Variants of a 71-residue minibinder against an acyltransferase domain

The target is a phospholipid/glycerol acyltransferase domain-containing protein from Chloroflexota.

Target sequence: MKFIYYLSNFILRINLRIQANWSVEGNINIPKNGPLIIVCNHQSNFDPPLVAASVPKRRTWFLAKSELFNGSKIAKMFLRAYGGFPLHKGKSDLNAYKWALKKLKSDEAIVIFPEGKRNPRGLGKPFLGAARIALKSGAPVLPIAITGTENLISWTTVFRPKGTLNVKIGKIIKYEKNTNKQKTIQDEATDLTELMMNQIAKLLPKEYRGIYRSNH

Starting binder, the first incumbent: QKKRRKRYLLAVYRMVLALIELIKNMSDDKAQELLEKFDEKFDRAFDENNGNFNVEELEEKFDRFIEKAAQ

Folding the sequences together gives this model.
Amino acid sequence: MKFIYYLSNFILRINLRIQANWSVEGNINIPKNGPLIIVCNHQSNFDPPLVAASVPKRRTWFLAKSELFNGSKIAKMFLRAYGGFPLHKGKSDLNAYKWALKKLKSDEAIVIFPEGKRNPRGLGKPFLGAARIALKSGAPVLPIAITGTENLISWTTVFRPKGTLNVKIGKIIKYEKNTNKQKTIQDEATDLTELMMNQIAKLLPKEYRGIYRSNH
Amino acid sequence: QKKRRKRYLLAVYRMVLALIELIKNMSDDKAQELLEKFDEKFDRAFDENNGNFNVEELEEKFDRFIEKAAQ
Repeated sequence: MKFIYYLSNFILRINLRIQANWSVEGNINIPKNGPLIIVCNHQSNFDPPLVAASVPKRRTWFLAKSELFNGSKIAKMFLRAYGGFPLHKGKSDLNAYKWALKKLKSDEAIVIFPEGKRNPRGLGKPFLGAARIALKSGAPVLPIAITGTENLISWTTVFRPKGTLNVKIGKIIKYEKNTNKQKTIQDEATDLTELMMNQIAKLLPKEYRGIYRSNH
Repeated sequence: QKKRRKRYLLAVYRMVLALIELIKNMSDDKAQELLEKFDEKFDRAFDENNGNFNVEELEEKFDRFIEKAAQ
């Protein structure tokens, strides 16, 4: 049944309002339609559902390790309901890139965590994948910062969220393709990656900024 | 506190079952539209109460939404 995403997201929003101290700022910055790349810091497997709950007017999609889909049928159903797409080890970079471009061509919103892993102690070193997808697709890039999930390790937190959870949605990151012909494509991806990470850091309190703390 | 969590979980369970029964024969588009309407109404009501919803108020508002939607 295709309604599982909307039902699960509705129930999660109620759980968040009742059981946690949840705030979302910057909803006005979310484009109503069209392709969208959301870039976000990553502290917990709860982060993708929290992003989905915080941008309810956009169906969001994210990549998940295939091992997460080997659990119970219920766990698999919820991963797929929140837009999880399984990726297998060893081939994940190319498959992730192709998947992302296909979603963006279909005017979908995707969530990418540039750090490529959870960093509960603050922002860590990013990969270039989000920037490469942005440069290839031309899609707008929306920075989102999450605080409070560092101790909520499991996706099962959707049933019992707790604590103070802040989600800040920044302004669309302005970038241009091939604006400097002296730069390589890798240099452009590196520059855009640093811009993305600095925009995420700008939305975070100092203690969450990790290796990006000195830039603000 | 333990009793409040059990009551909350029971209320969420009842809400999930009622929503499934209401939308199981709807098209995906109609189900999405209805769930968006419920979300907007709960969001507005939550804001108007300054975030002071409790389980009893949640159950009452949900029951009213289900009755109206079933008409």

Every structure and every verdict on binding below comes from computation; no binding has been measured.

1. V16M + Q32F is less likely to bind than the incumbent, by the model. In the incumbent, binder V16 on helix 1 rests against target I11, and binder Q32 on helix 2 contacts target Y6 and hydrogen-bonds to it. The variant has no reliably predicted placement, so its new contacts cannot be read. Phenylalanine cannot make the side-chain hydrogen bond that glutamine offers Y6, which may contribute, but V16M is not separated from it.

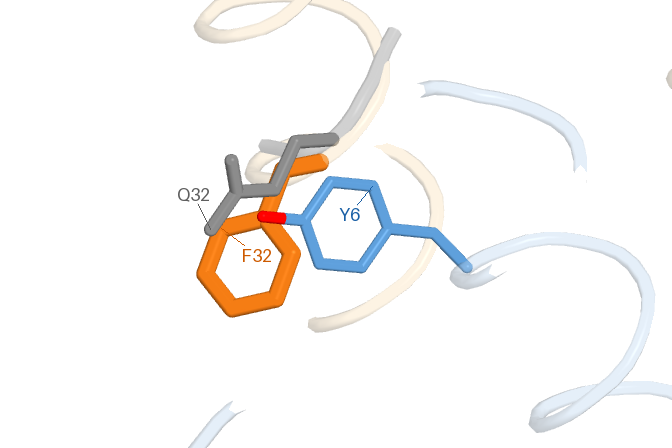
Close-up of Q32F beside target Y6, with the old side chain in gray, the new one in orange and the target in blue. Each close-up shows one of several predicted models, with close polar atoms joined by dashes; the description keeps to bonds found in a majority of the models.

2. I23A + D39P + F53L brings a predicted loss, and the incumbent stays. Binder I23, on helix 1, covers target F3; D39, on helix 2, touches target F10 and R13 and forms a salt bridge with R13; F53, in a loop, lies against target I18. The model gives no dependable pose for the variant. Proline carries no charge to pair with R13 and tends to disrupt helices, so D39P is a plausible contributor, though all three substitutions arrive together.

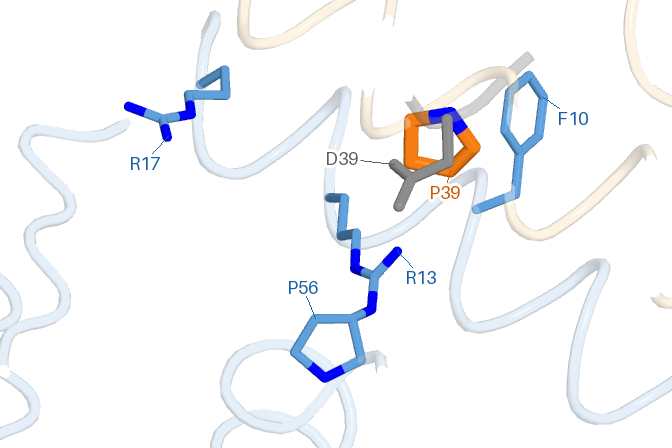
Close-up of D39P on the binder, with target F10, R13, R17 and P56.

3. V12T + M15R is inferior to the incumbent by the score. Both residues are on binder helix 1 and have only light contact with the target: V12 with I11 and N15, M15 with I14. How the new side chains sit is uncertain in the prediction. Both substitutions add polarity, and M15R also adds charge, near the nonpolar side chains of target I11 and I14; that mismatch may explain the loss, without showing which change matters more.

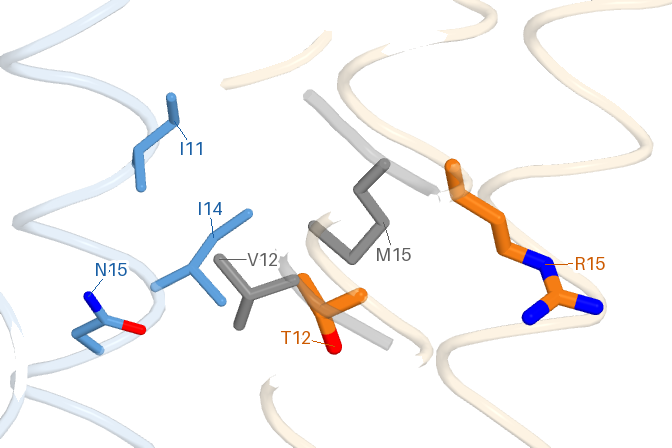
Close-up of V12T and M15R on the binder, with target I11, I14 and N15.

4. L19Y + I23V + F46D is also a predicted loss, so the incumbent is kept. Binder L19 and I23, on helix 1, cover target L7 and F10 and target F3 respectively, while F46, on helix 2, lies on target R17. No firm pose emerges for the variant. Aspartate could in principle attract R17, so charge alone does not account for the result. A likelier factor is the loss of nonpolar bulk at positions 23 and 46, but the three effects remain mixed.

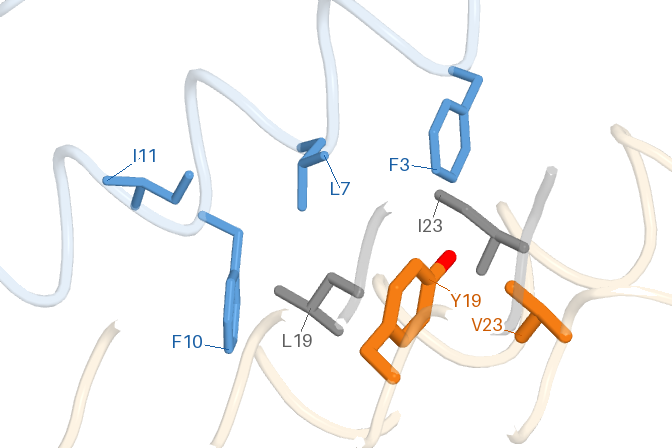
Close-up of L19Y and I23V on the binder, with target F3, L7, F10 and I11.

5. M15V + I20W + A31V is less likely to bind, by the model, and is not carried forward. The incumbent's side chains here make only slight contact: M15 and I20, on helix 1, with target I14 and L7, and A31, on helix 2, with target F3. All three replacements are nonpolar, so polarity is not the issue. The much larger tryptophan may be hard to fit beside L7, but the variant's placement is too uncertain to test this.

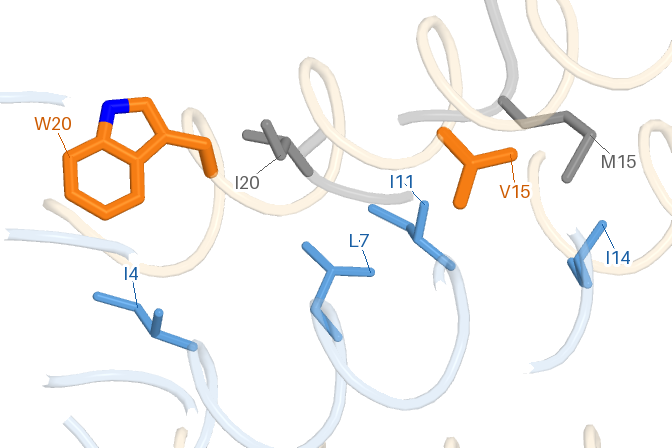
Close-up of M15V and I20W on the binder, with target I4, L7, I11 and I14.

6. R5Q + N54T is superior to the incumbent by the score and takes its place. Binder R5, in the loop before helix 1, sits against target R160, another positive charge. Glutamine keeps only a light contact there. Binder N54, in a later loop, has no lasting target contact before or after the change. Removing the repulsion between like charges is a reasonable explanation for the gain, although N54T has not been tested apart from it.

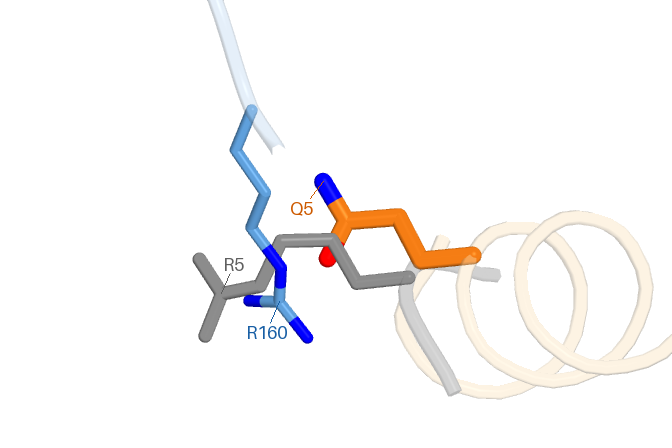
Close-up of R5Q on the binder, facing target R160.

7. Y13M + A31F + D43E gives a large predicted loss, and the incumbent remains. Binder Y13, on helix 1, has no steady target contact. On helix 2, A31 lightly touches target F3 and D43 forms salt bridges with target R13 and R17. D43E preserves the negative charge, and phenylalanine at 31 is far bulkier than alanine; either change in size might matter. With no trustworthy pose for the variant, the contacts do not decide between them.

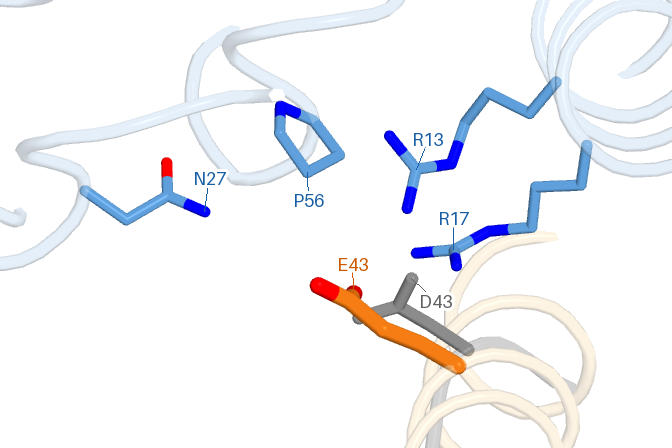
Close-up of D43E, the variant laid onto the earlier design's pose, with target R13, R17, N27 and P56.

8. L19Y + F46W is far less likely to bind than the incumbent, by the model. Binder L19 again covers target L7 and F10 from helix 1, and F46 lies on target R17 from helix 2. Tryptophan retains an aromatic ring at 46, so losing aromaticity there cannot be the cause. Tyrosine's polar hydroxyl may suit the nonpolar surroundings of position 19 poorly, but the variant's pose is unclear and the larger tryptophan could contribute too.

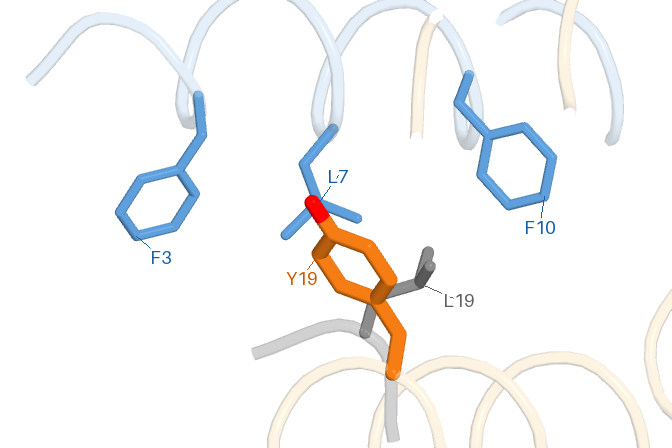
Close-up of L19Y on the binder, with target F3, L7 and F10.

9. A31V + L35M produces a predicted loss, leaving the incumbent unchanged. Both positions are on binder helix 2, and this time the new contacts can be read. V31 settles against target F3, which A31 only brushed. L35 contacts target Y6 and L7, whereas M35 touches F10 instead. The gain at F3 evidently does not compensate. Losing the leucine's contacts with Y6 and L7 may be the cost, though the pair was tested only together.

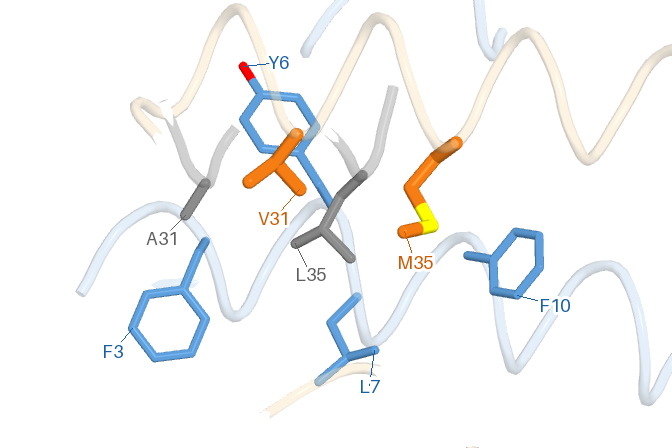
Close-up of A31V and L35M on the binder, with target F3, Y6, L7 and F10.

10. I20V + F42L is inferior by the score, so the incumbent holds. Binder I20, on helix 1, lies on target L7; the smaller valine has no lasting contact. Binder F42, on helix 2, meets target F10 and I14, and leucine still reaches both. Binder L35 also gains contact with F10. The lost contact at L7 fits the result best, but the smaller, non-aromatic side chain at 42 cannot be ruled out.

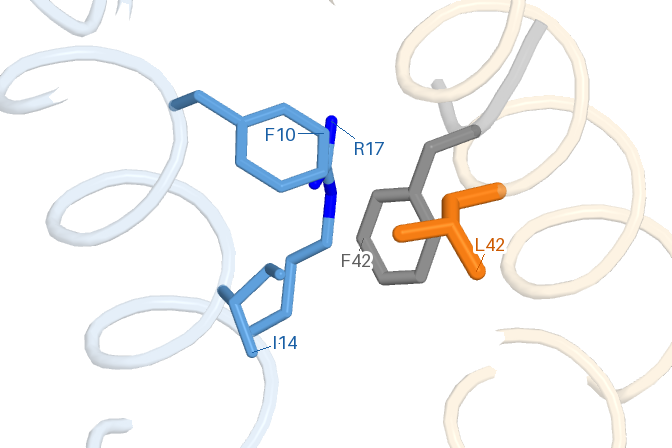
Close-up of F42L on the binder, with target F10, I14 and R17.

11. D28E + Q32K + K68E brings a predicted gain and becomes the incumbent. On helix 2, binder E28 still contacts target K2 but loses D28's hydrogen bond to the K2 backbone. K32 stays against target Y6 without Q32's hydrogen bond. Position 68, on helix 3, has no steady target contact. Binder F42 newly reaches target R17 and I18, while Y8 loses a hydrogen bond to the backbone of N15. The added F42 contacts may help, but no single substitution can be credited.

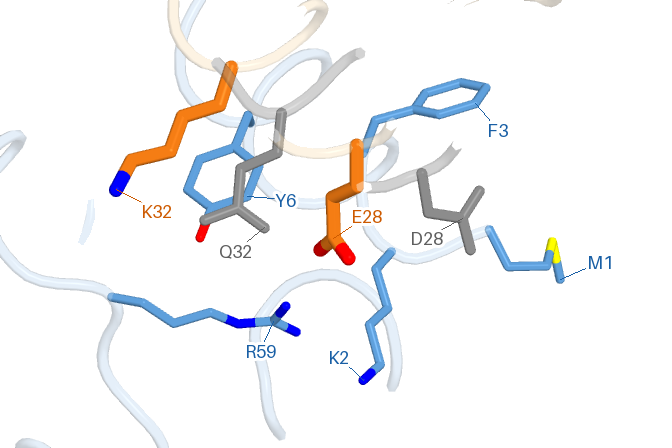
Close-up of D28E and Q32K on the binder, with target M1, K2, F3, Y6 and R59.

12. R7G + V12I is more likely to bind, by the model, and replaces the incumbent. Binder R7, in the first loop, has no steady target contact, nor does G7. On helix 1, I12 keeps the light touches on target I11 and N15 and adds one on I14. Elsewhere, binder F42 exchanges R17 and I18 for F10, F46 reaches I18, and the salt bridge from binder E40 to target K57 disappears. Slightly more nonpolar bulk near I11 and I14 may favor isoleucine, but R7G is not isolated.

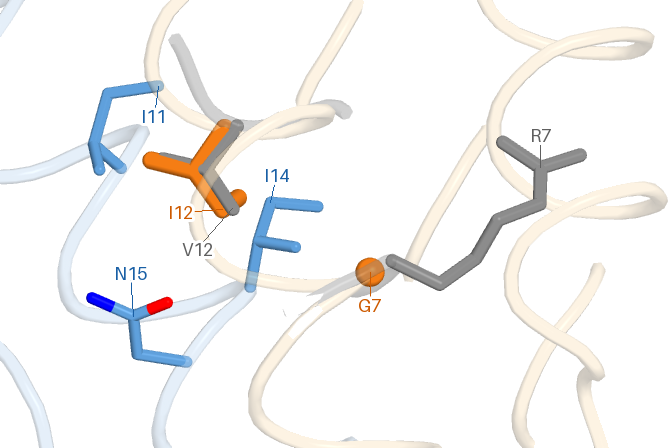
Close-up of R7G and V12I on the binder, with target I11, I14 and N15.

13. K24I + K32L causes a large predicted loss, and the incumbent stays. Binder K24, at the end of helix 1, gives up a light contact with target F3. On helix 2, L32 keeps Y6 and adds F3, and binder E28 gains a hydrogen bond to the F3 backbone. L35 also reaches F3, and F53 reaches I18. Against this, binder L19 and I20 both leave target L7, and F46 leaves I18. Those losses may outweigh the gains, but the contacts do not clearly explain so large a drop.

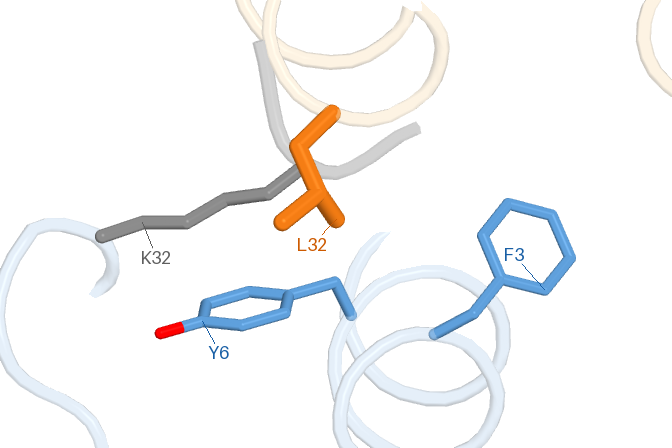
Close-up of K32L on the binder, with target F3 and Y6.

14. L19Y + L35F is far inferior to the incumbent by the score. On helix 1, Y19 keeps target L7 but loses F10. On helix 2, F35 keeps Y6 and L7 and likewise loses F10. Binder D39 also stops packing against target R13. Both substitutions therefore cost contact with F10, a plausible reason for the drop, and the larger aromatic side chains do not make up for it. Their separate shares are unknown.

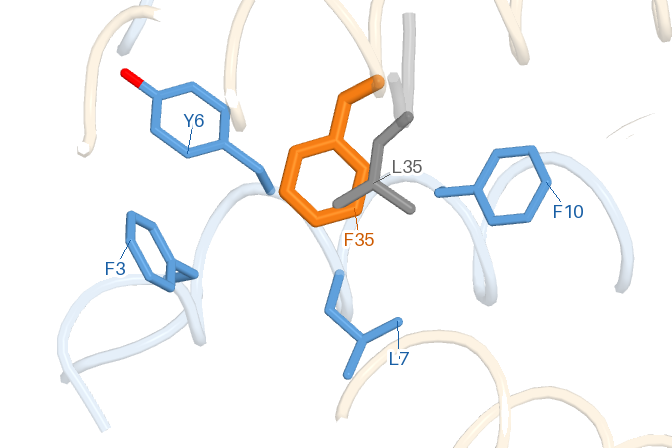
Close-up of L35F on the binder, with target F3, Y6, L7 and F10.

15. D39Q + F46L yields a predicted gain and becomes the incumbent. Both positions are on binder helix 2. Q39 still contacts target F10 and R13, with a hydrogen bond to R13 replacing D39's salt bridge. L46 keeps R17 but gives up I14 and I18, while binder F42 gains I18 and loses F10. Glutamine's polar side chain can still serve R13 without a charge, but the contact changes as a whole do not explain the improvement.

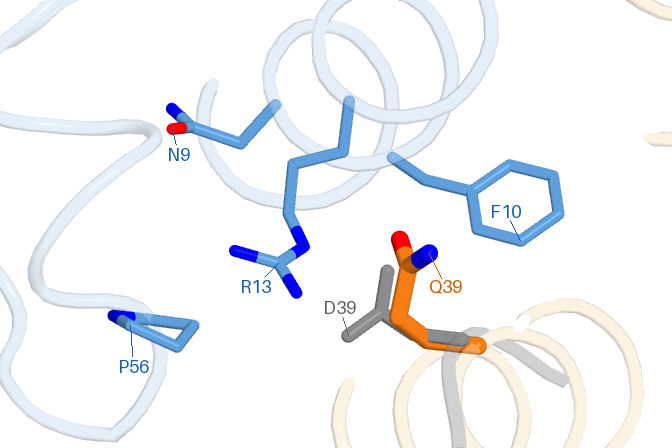
Close-up of D39Q on the binder, with target N9, F10, R13 and P56.

This last variant is the best design overall, with a large predicted gain over the starting binder and a confidently predicted interface.

Final binder: QKKRQKGYLLAIYRMVLALIELIKNMSEDKAKELLEKFQEKFDRALDENNGNFTVEELEEKFDRFIEEAAQ

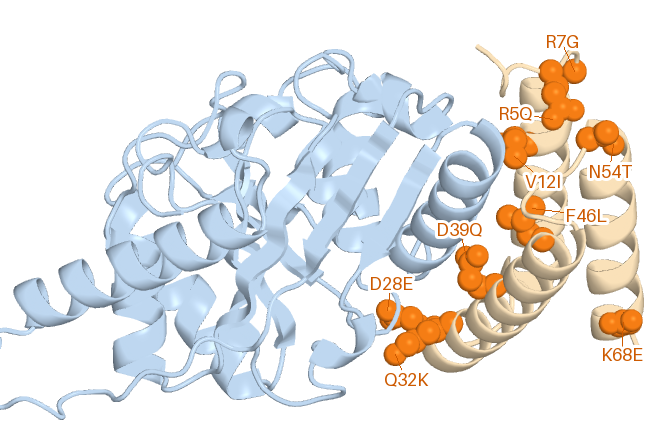
The whole final complex, with the target in pale blue, the binder in pale orange and the side chains that differ from the start as orange spheres.

What this target wants from a binder

The predictions favor a nonpolar core facing target F3, L7, F10, I11, I14 and I18. Binder V16, L19, I20, I23, L35, F38 and F42 carry most of it. Leucine is favored at 19 and 35: tyrosine at 19, and methionine or phenylalanine at 35, appear only in losing variants. Isoleucine is likewise favored at 20 and 23, and phenylalanine at 42. Position 12 prefers isoleucine to threonine, and alanine at 31 outlasts valine and phenylalanine. Because companions changed each time, these are tendencies.

Around that core, polar and charged side chains suit the target's own. Binder Y8 hydrogen-bonds to target N15, and D43 and D47 pair with target arginines. Position 39 does well with glutamine facing R13, and proline there is best avoided. Glutamate at 28 and lysine at 32 belong to a winning variant, while phenylalanine and leucine at 32 fall in losing ones. At 46, leucine is favored over aspartate or tryptophan, again only in combination. Near target R160, less positive charge is the safer choice, though binder R4 still sits close to it.